The target was adenosine monophosphate-protein transferase.

Target sequence: MVIPAEANIIVGYSHFIKTVEDLNEIIRTHVPGSKYGIGFSEASGDRLIRYDGNDDDLVKACIENIRRISAGHTFVILIRNAYPINILNAVKMCQEVGSIFAATANPLQIIVYKGERGNGVLGVIDGYSPVGVESDADIEKRRQFLRRIGYKE

Starting minibinder sequence: NDEEDDKDPAEAVMRLKNGQIVVVLSNDVTADQRRQMRAVFRQMGRAFRAGGLAARAAEFEALIARLKSENVRQILQNVLAAGVAIERQ

In silico complex, binder last:
């Protein structure tokens, strides 16, 4: 998947053509200072890649990611100057959004079945496997980090 | 089909009978990593088309485990699991 520098990606499933307009409204409302792109693949009808956004490079990367997945009813958001945690609840509550496959800044692979009629997303590989269980020292570092960046008190 | 399989650096493809498993790669995957994956994908694809991927899954798991790159191993393990699941349907 193409994830431009300092961007985060959200990949999900949505069942209706108003997806790009609804997601655009959500992002503009929740994180108005962000840079973003949106891509969406229709599953029927015209079967076009639909797009929106305020950053040409992020929109182009969304279109390319959707083209590579090539599975109907898939959407991609690429966002800078904001994070998935800022919008993800609103995205999940969007009427036509059925599920989120990934929300990450990590290297992301998408596993696709390419069939005769269409393609299906089988799964995602988000970053790396764990290497162990956090210690007491790791827990304290995590607590300090969350308070330093302001998500906890 | 090696030349056809090398066309897109953003993908790694395992050919089945009537379809493909495609991995849309992250942009940090190297050419060497992609080449390693494609070599194993070709072997797994041949096993699938012969109806024997699941029967040889432990053989492929052992082959994958010897690869140096954690990223390559992780991708191949997921594709093997997906291929076995499709074959059993």

All structures and binding effects described here were computed, not measured.

The first design carried Q20K, in the binder's second strand, where Q20 had made a backbone hydrogen bond with target K114 and rested against it. With Q20K, the predicted complex appeared more stable than the starting one, and the substitution was kept. K20 made the same contacts as the glutamine, so they did not explain the gain.

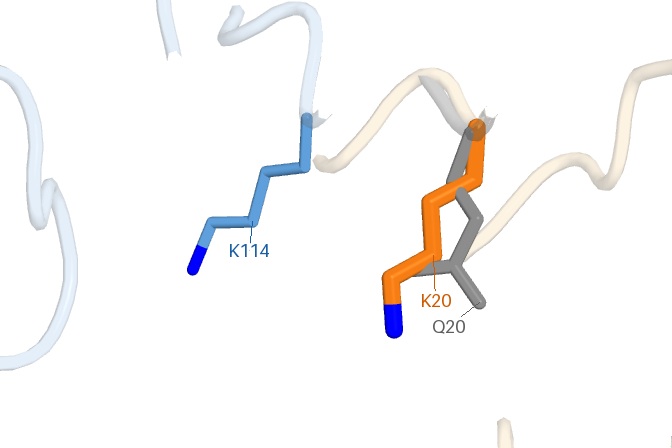
Binder Q20K beside target K114, with the old side chain in gray, the new one in orange and target residues in blue. Throughout, dashed lines are the polar contacts of just the one model drawn; a bond that most other predictions lack is treated as absent in the text.

I21E changed the next residue along the strand, an isoleucine that had only grazed target I111 and V112. The predicted result was a large loss of binding, and I21 stayed. The variant could not be placed on the target with confidence. A charge may have been costly beside these nonpolar residues, or the strand may have needed isoleucine, whose branched side chain favors an extended backbone.

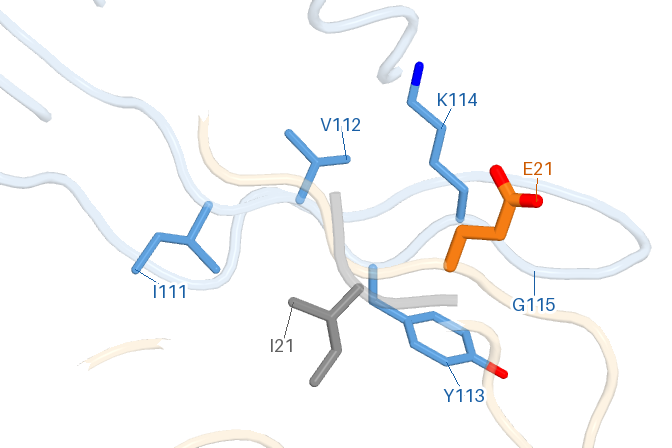
I21E, laid onto the earlier design's pose, near target I111 through G115.

A82H enlarged a residue in the binder's fourth helix that had scarcely reached target L122. Predicted binding moved upward, and this became the best design so far. H82 lay against both I111 and L122 of the target, suggesting that its ring covered a nonpolar surface that alanine's methyl group had left open.

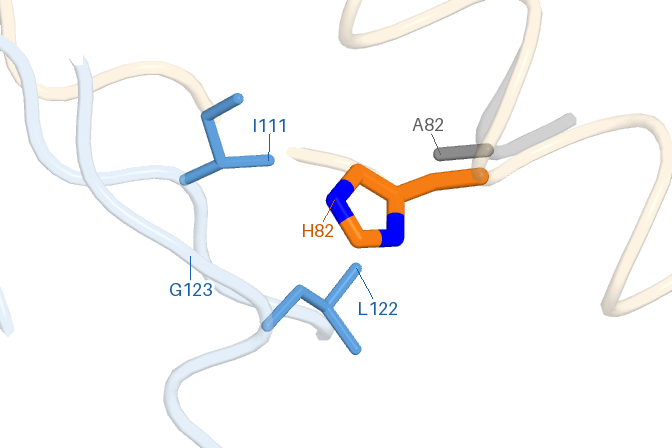
A82H with target I111, L122 and G123.

E11R reversed a charge in the binder's first strand, where E11 had formed a salt bridge with target K114. In terms of predicted binding, the variant was impaired, and it was set aside. R11 only brushed target R68, and although binder V23 gained contact with target Q109, binder K20 now sat close to the like charge of target K114. The glutamate had probably helped offset this cluster of positive charges.

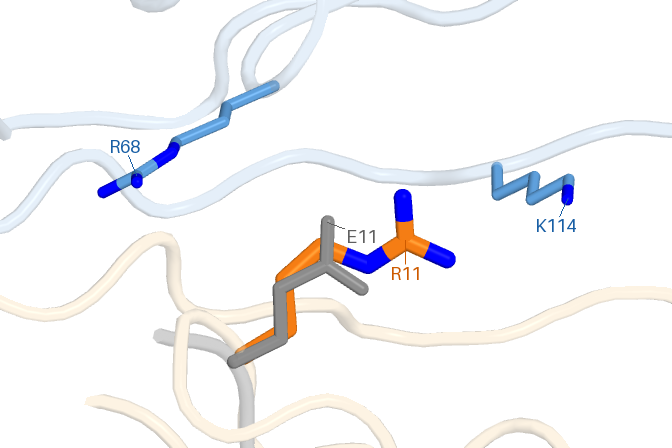
E11R with target R68 and K114.

S26D altered the loop after the second strand, where the serine had leaned on target P107 and hydrogen-bonded to target Q109 through both backbone and side chain. The substitution greatly weakened predicted binding and was dropped. D26 still bonded to Q109, but it no longer packed against P107, nor did binder D28, and binder V24 lost target M1. The larger, charged side chain seemed to have shifted the loop.

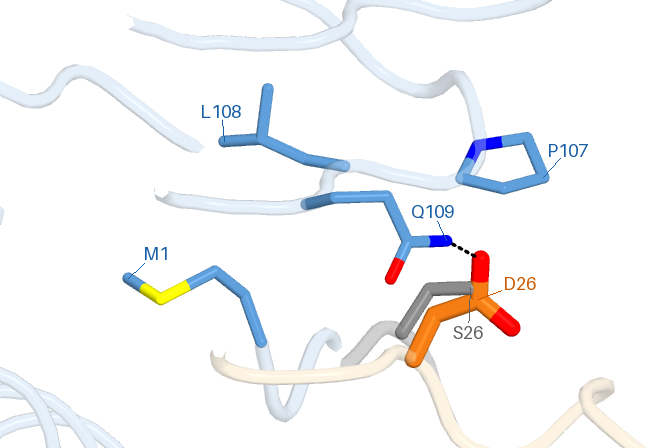
S26D among target M1, P107, L108 and Q109.

A10D put an acid at a binder loop position where alanine had rested against target R68. Modelled recognition of the target was about equal to that of the best design so far, which kept its alanine. D10 formed a salt bridge with R68 but also approached target E64, so attraction and repulsion may have cancelled. Other contacts were traded too, with binder Q74 leaving target I125 and bonding to target S129.

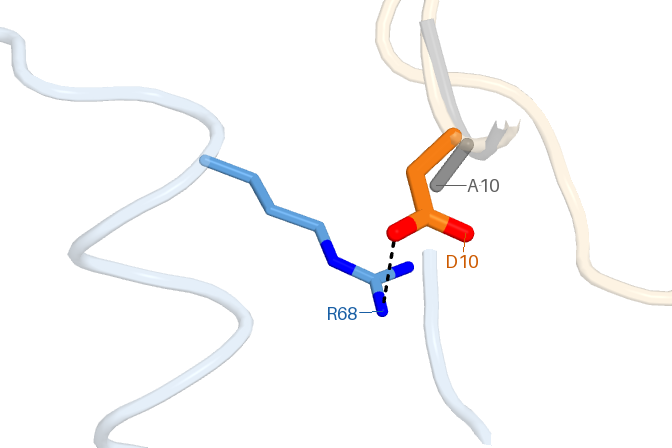
A10D beside target R68.

The next design combined K20Q, V24F and I86Y. Binder K20 had paired with target K114; V24, on the same strand, had bonded to the backbone of target I110 and touched target M1 and R68; and I86, in the fourth helix, had skimmed target Y113. Carrying all three, the complex was predicted to be far less stable, and none was kept. No reliable binding arrangement emerged. Undoing Q20K probably cost something, and either aromatic ring could have crowded the interface, but their effects could not be separated.

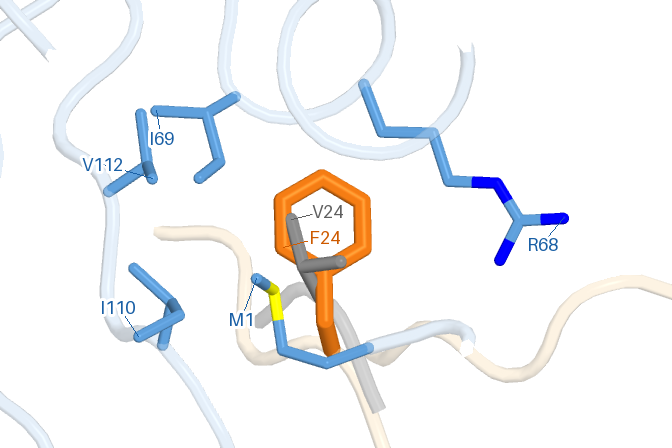
V24F with target M1, R68, I69, I110 and V112.

S26W was then paired with I86Y, replacing the serine that met target P107 and Q109 and the isoleucine at the edge of target Y113. A binder taking on both was expected to suffer a large loss of binding, so neither went forward. Its position on the target was uncertain. Tryptophan may have been too bulky for the loop, although I86Y, shared with the previous design, could also have been responsible.

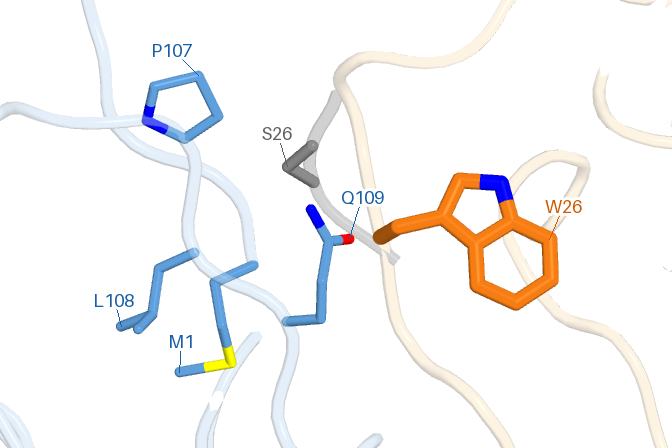
S26W, laid onto the earlier design's pose, near target M1, P107, L108 and Q109.

S26T, made alone, added a methyl group to the same serine beside target P107 and Q109. Computed binding fell steeply, and S26 remained. Again there was no dependable model of the complex. Because threonine retains a hydroxyl, the result pointed to tight space or to a loop conformation that tolerated branching poorly.

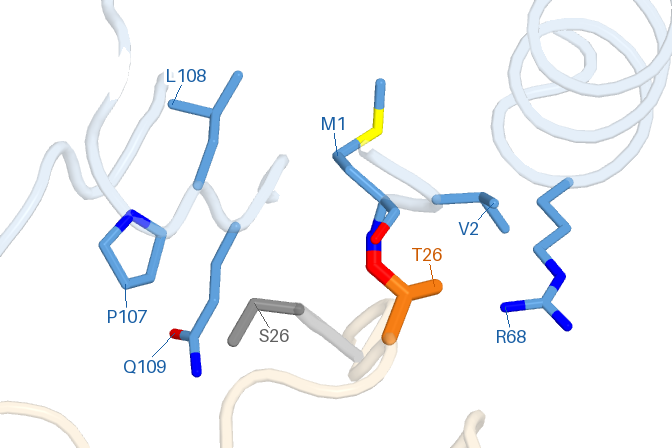
S26T with target M1, V2, R68 and P107 through Q109.

I75V and N78R came together in the fourth helix, where I75 had contacted target Q109 and I125, and N78 had contacted target I111 and I125. Binding-wise, the variant was predicted to be improved, and both substitutions were carried forward. V75 retained the contact with I125, while R78 lay across I111 and I125 and added a hydrogen bond to the backbone of target V124. Target Q109 now bonded to binder N71 instead of binder S26, which packed against it. Arginine's long nonpolar stem and polar tip plausibly suited this site, though neither substitution was tested alone.

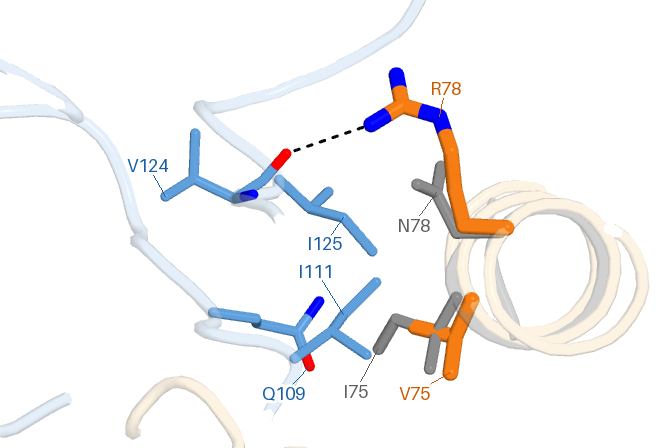
N78R and I75V with target Q109, I111, V124 and I125.

A10T returned to the loop alanine lying against target R68. It improved predicted binding and joined the best design so far. T10 touched the same arginine, while binder D8 lost its salt bridge to it, so the contacts offered no clear explanation. Threonine may have supplied more packing surface than alanine without the charge that aspartate had brought near target E64.

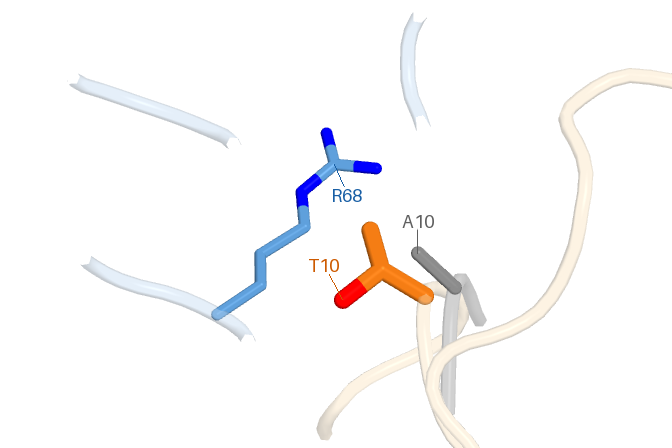
A10T beside target R68.

N27D, F41L and S69D were introduced together. Binder loop residue N27 had made only glancing contact with target M1, V2, I3 and R68, while F41 in the second helix and S69 in a loop had no lasting contact with the target. Modelled recognition was better than in the best design so far, and all three were kept. D27 hydrogen-bonded to the backbones of target M1 and I3, and binder Q74 gained bonds to the backbones of target G127 and S129. A firmer hold on the target's N-terminus was a likely reason, but L41 and D69, still without steady contacts, could have helped indirectly.

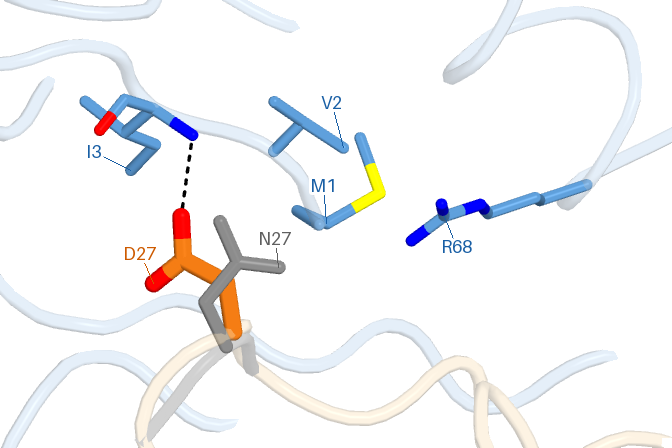
N27D with target M1, V2, I3 and R68.

N71D and R78I both changed the fourth helix. N71 had hydrogen-bonded to target Q109, and R78 had covered target I111 and I125 while bonding to the backbone of target V124. With this pair, the computed complex appeared much less stable, and the design was discarded. It had no trustworthy placement on the target. Isoleucine's side chain cannot donate a hydrogen bond, nor can a charged aspartate's, so either substitution might have removed a polar anchor.

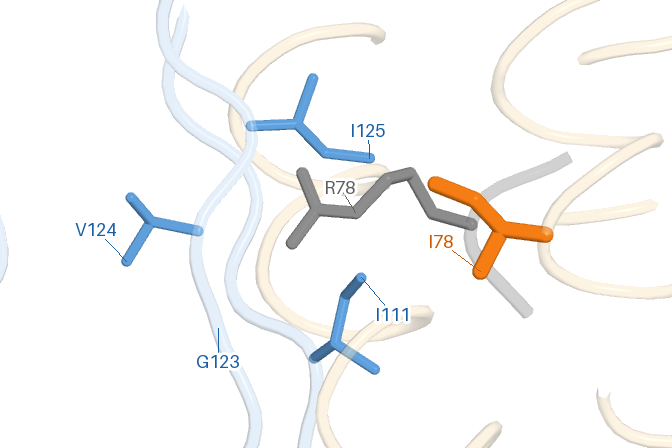
R78I, laid onto the earlier design's pose, near target I111, G123, V124 and I125.

Another design carried D28S, Q74V and V75L. Loop residue D28 had rested on target P107; in the fourth helix, Q74 had touched target I125 and bonded to target G127 and S129, while V75 by now only brushed target Q109 and I125. The expected result was a large loss of binding, and all three were left behind. L75 packed against I125, but S28 and V74 hardly reached the target, and binder D27 and N71 lost their bonds to target I3 and Q109, respectively. Losing glutamine's hydrogen bonds was a plausible cause, though not an isolated one.

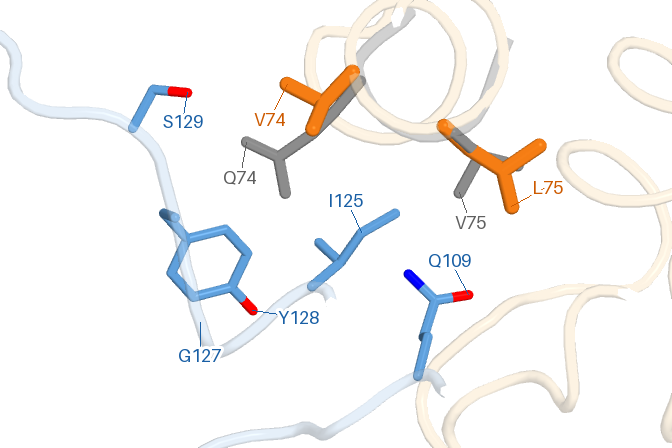
Q74V and V75L with target Q109, I125, G127, Y128 and S129.

L25S replaced the loop leucine whose backbone had bonded to that of target M1. Predicted binding went sharply downward, so L25 stayed. S25 kept that bond and added one to target Q109, and salt bridges appeared elsewhere, but binder S26 lost its packing on Q109, binder D27 its bond to target I3, and binder E70 its contact with target Y128. The leucine may have held the loop in a shape worth more than the new polar contacts.

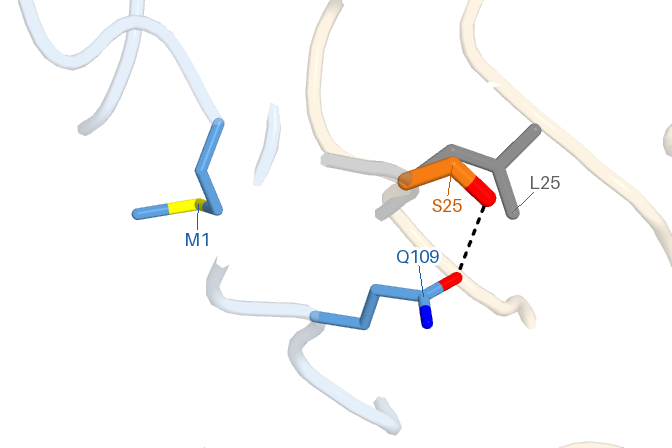
L25S with target M1 and Q109.

S26L exchanged the serine that now sat against target P107, L108 and Q109. It severely weakened computed binding and was not adopted. L26 barely met Q109, and despite some new contacts elsewhere, binder V24 lost target M1 and binder D27 lost its bond to target I3. As with aspartate, threonine and tryptophan, the site seemed to have no room for a residue larger than serine.

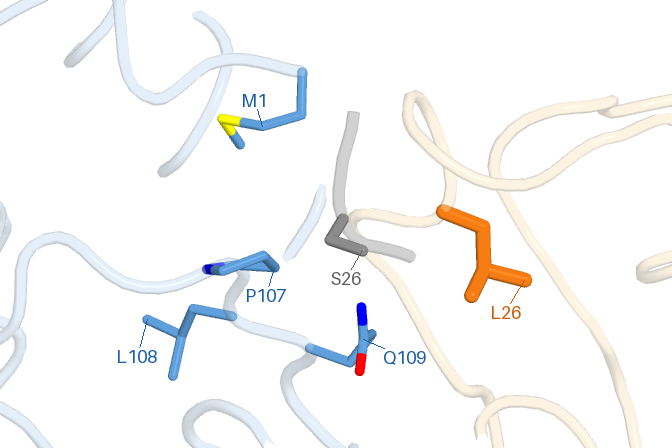
S26L among target M1, P107, L108 and Q109.

D28L and R78V replaced the loop aspartate on target P107 and the helix arginine that spanned target I111, V124 and I125. Predicted recognition was poorer than in the best design so far, and neither was kept. Both new residues preserved the packing of the old ones, but the bond to the V124 backbone disappeared, as did those from binder N71 to target Q109 and from binder Q74 to the backbone of target S129. Nonpolar contact alone seemed insufficient along the helix, although D28L may have shared the blame.

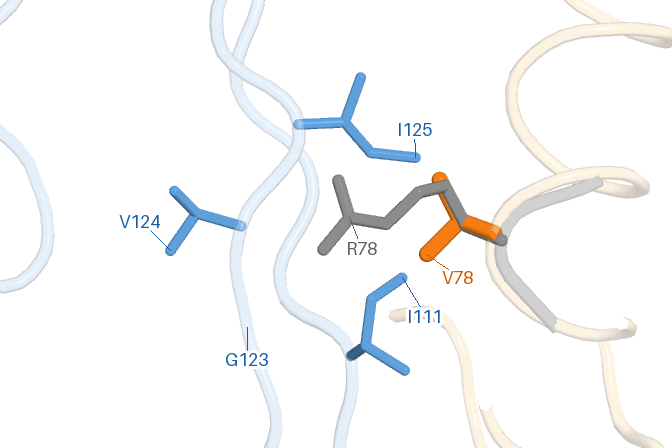
R78V with target I111, G123, V124 and I125.

The best design overall carried A10T, Q20K, N27D, F41L, S69D, I75V, N78R and A82H. It was predicted to bind far better than the starting design, with a confidently modelled interface.

Final sequence: NDEEDDKDPTEAVMRLKNGKIVVVLSDDVTADQRRQMRAVLRQMGRAFRAGGLAARAAEFEALIARLKDENVRQVLQRVLAHGVAIERQ

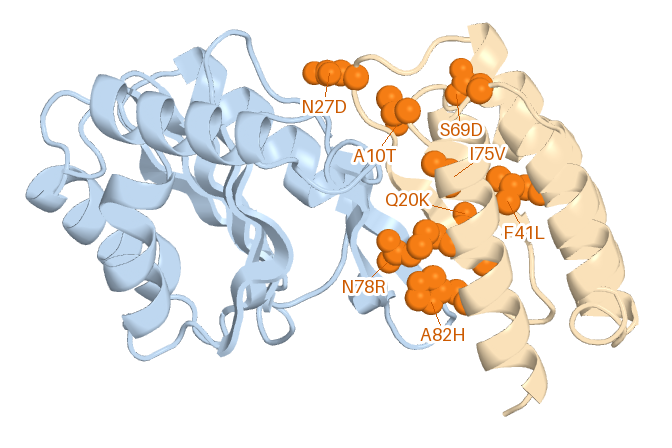
The whole final complex, with the target in pale blue, the binder in pale orange and the side chains that differ from the start as orange spheres.

The predictions favored a binder that held this target with a strand, the loop after it and a helix. In the strand, binder K20, V22 and V24 paired through their backbones with target K114, V112 and I110, and isoleucine was much preferred to glutamate at position 21. Nearby, threonine did best at binder position 10, against target R68, and glutamate did better than arginine at 11. In the loop, which met the target's N-terminus and P107 through Q109, the favored residues were leucine at 25, the small serine at 26 and, with less certainty, aspartates at 27 and 28.

Along the helix, the predictions favored side chains that covered target I111, L122 and I125 while also bearing polar groups: glutamine at 74 and arginine at 78, both bonding to the target's backbone, and histidine at 82. Asparagine at 71 supplied a bond to target Q109. Of these helix preferences, only H82 was tested alone. The predictions argued against enlarging binder S26, making I21 or L25 polar, and exchanging Q74 or R78 for branched nonpolar residues, and more tentatively against aromatic rings at binder positions 24 and 86.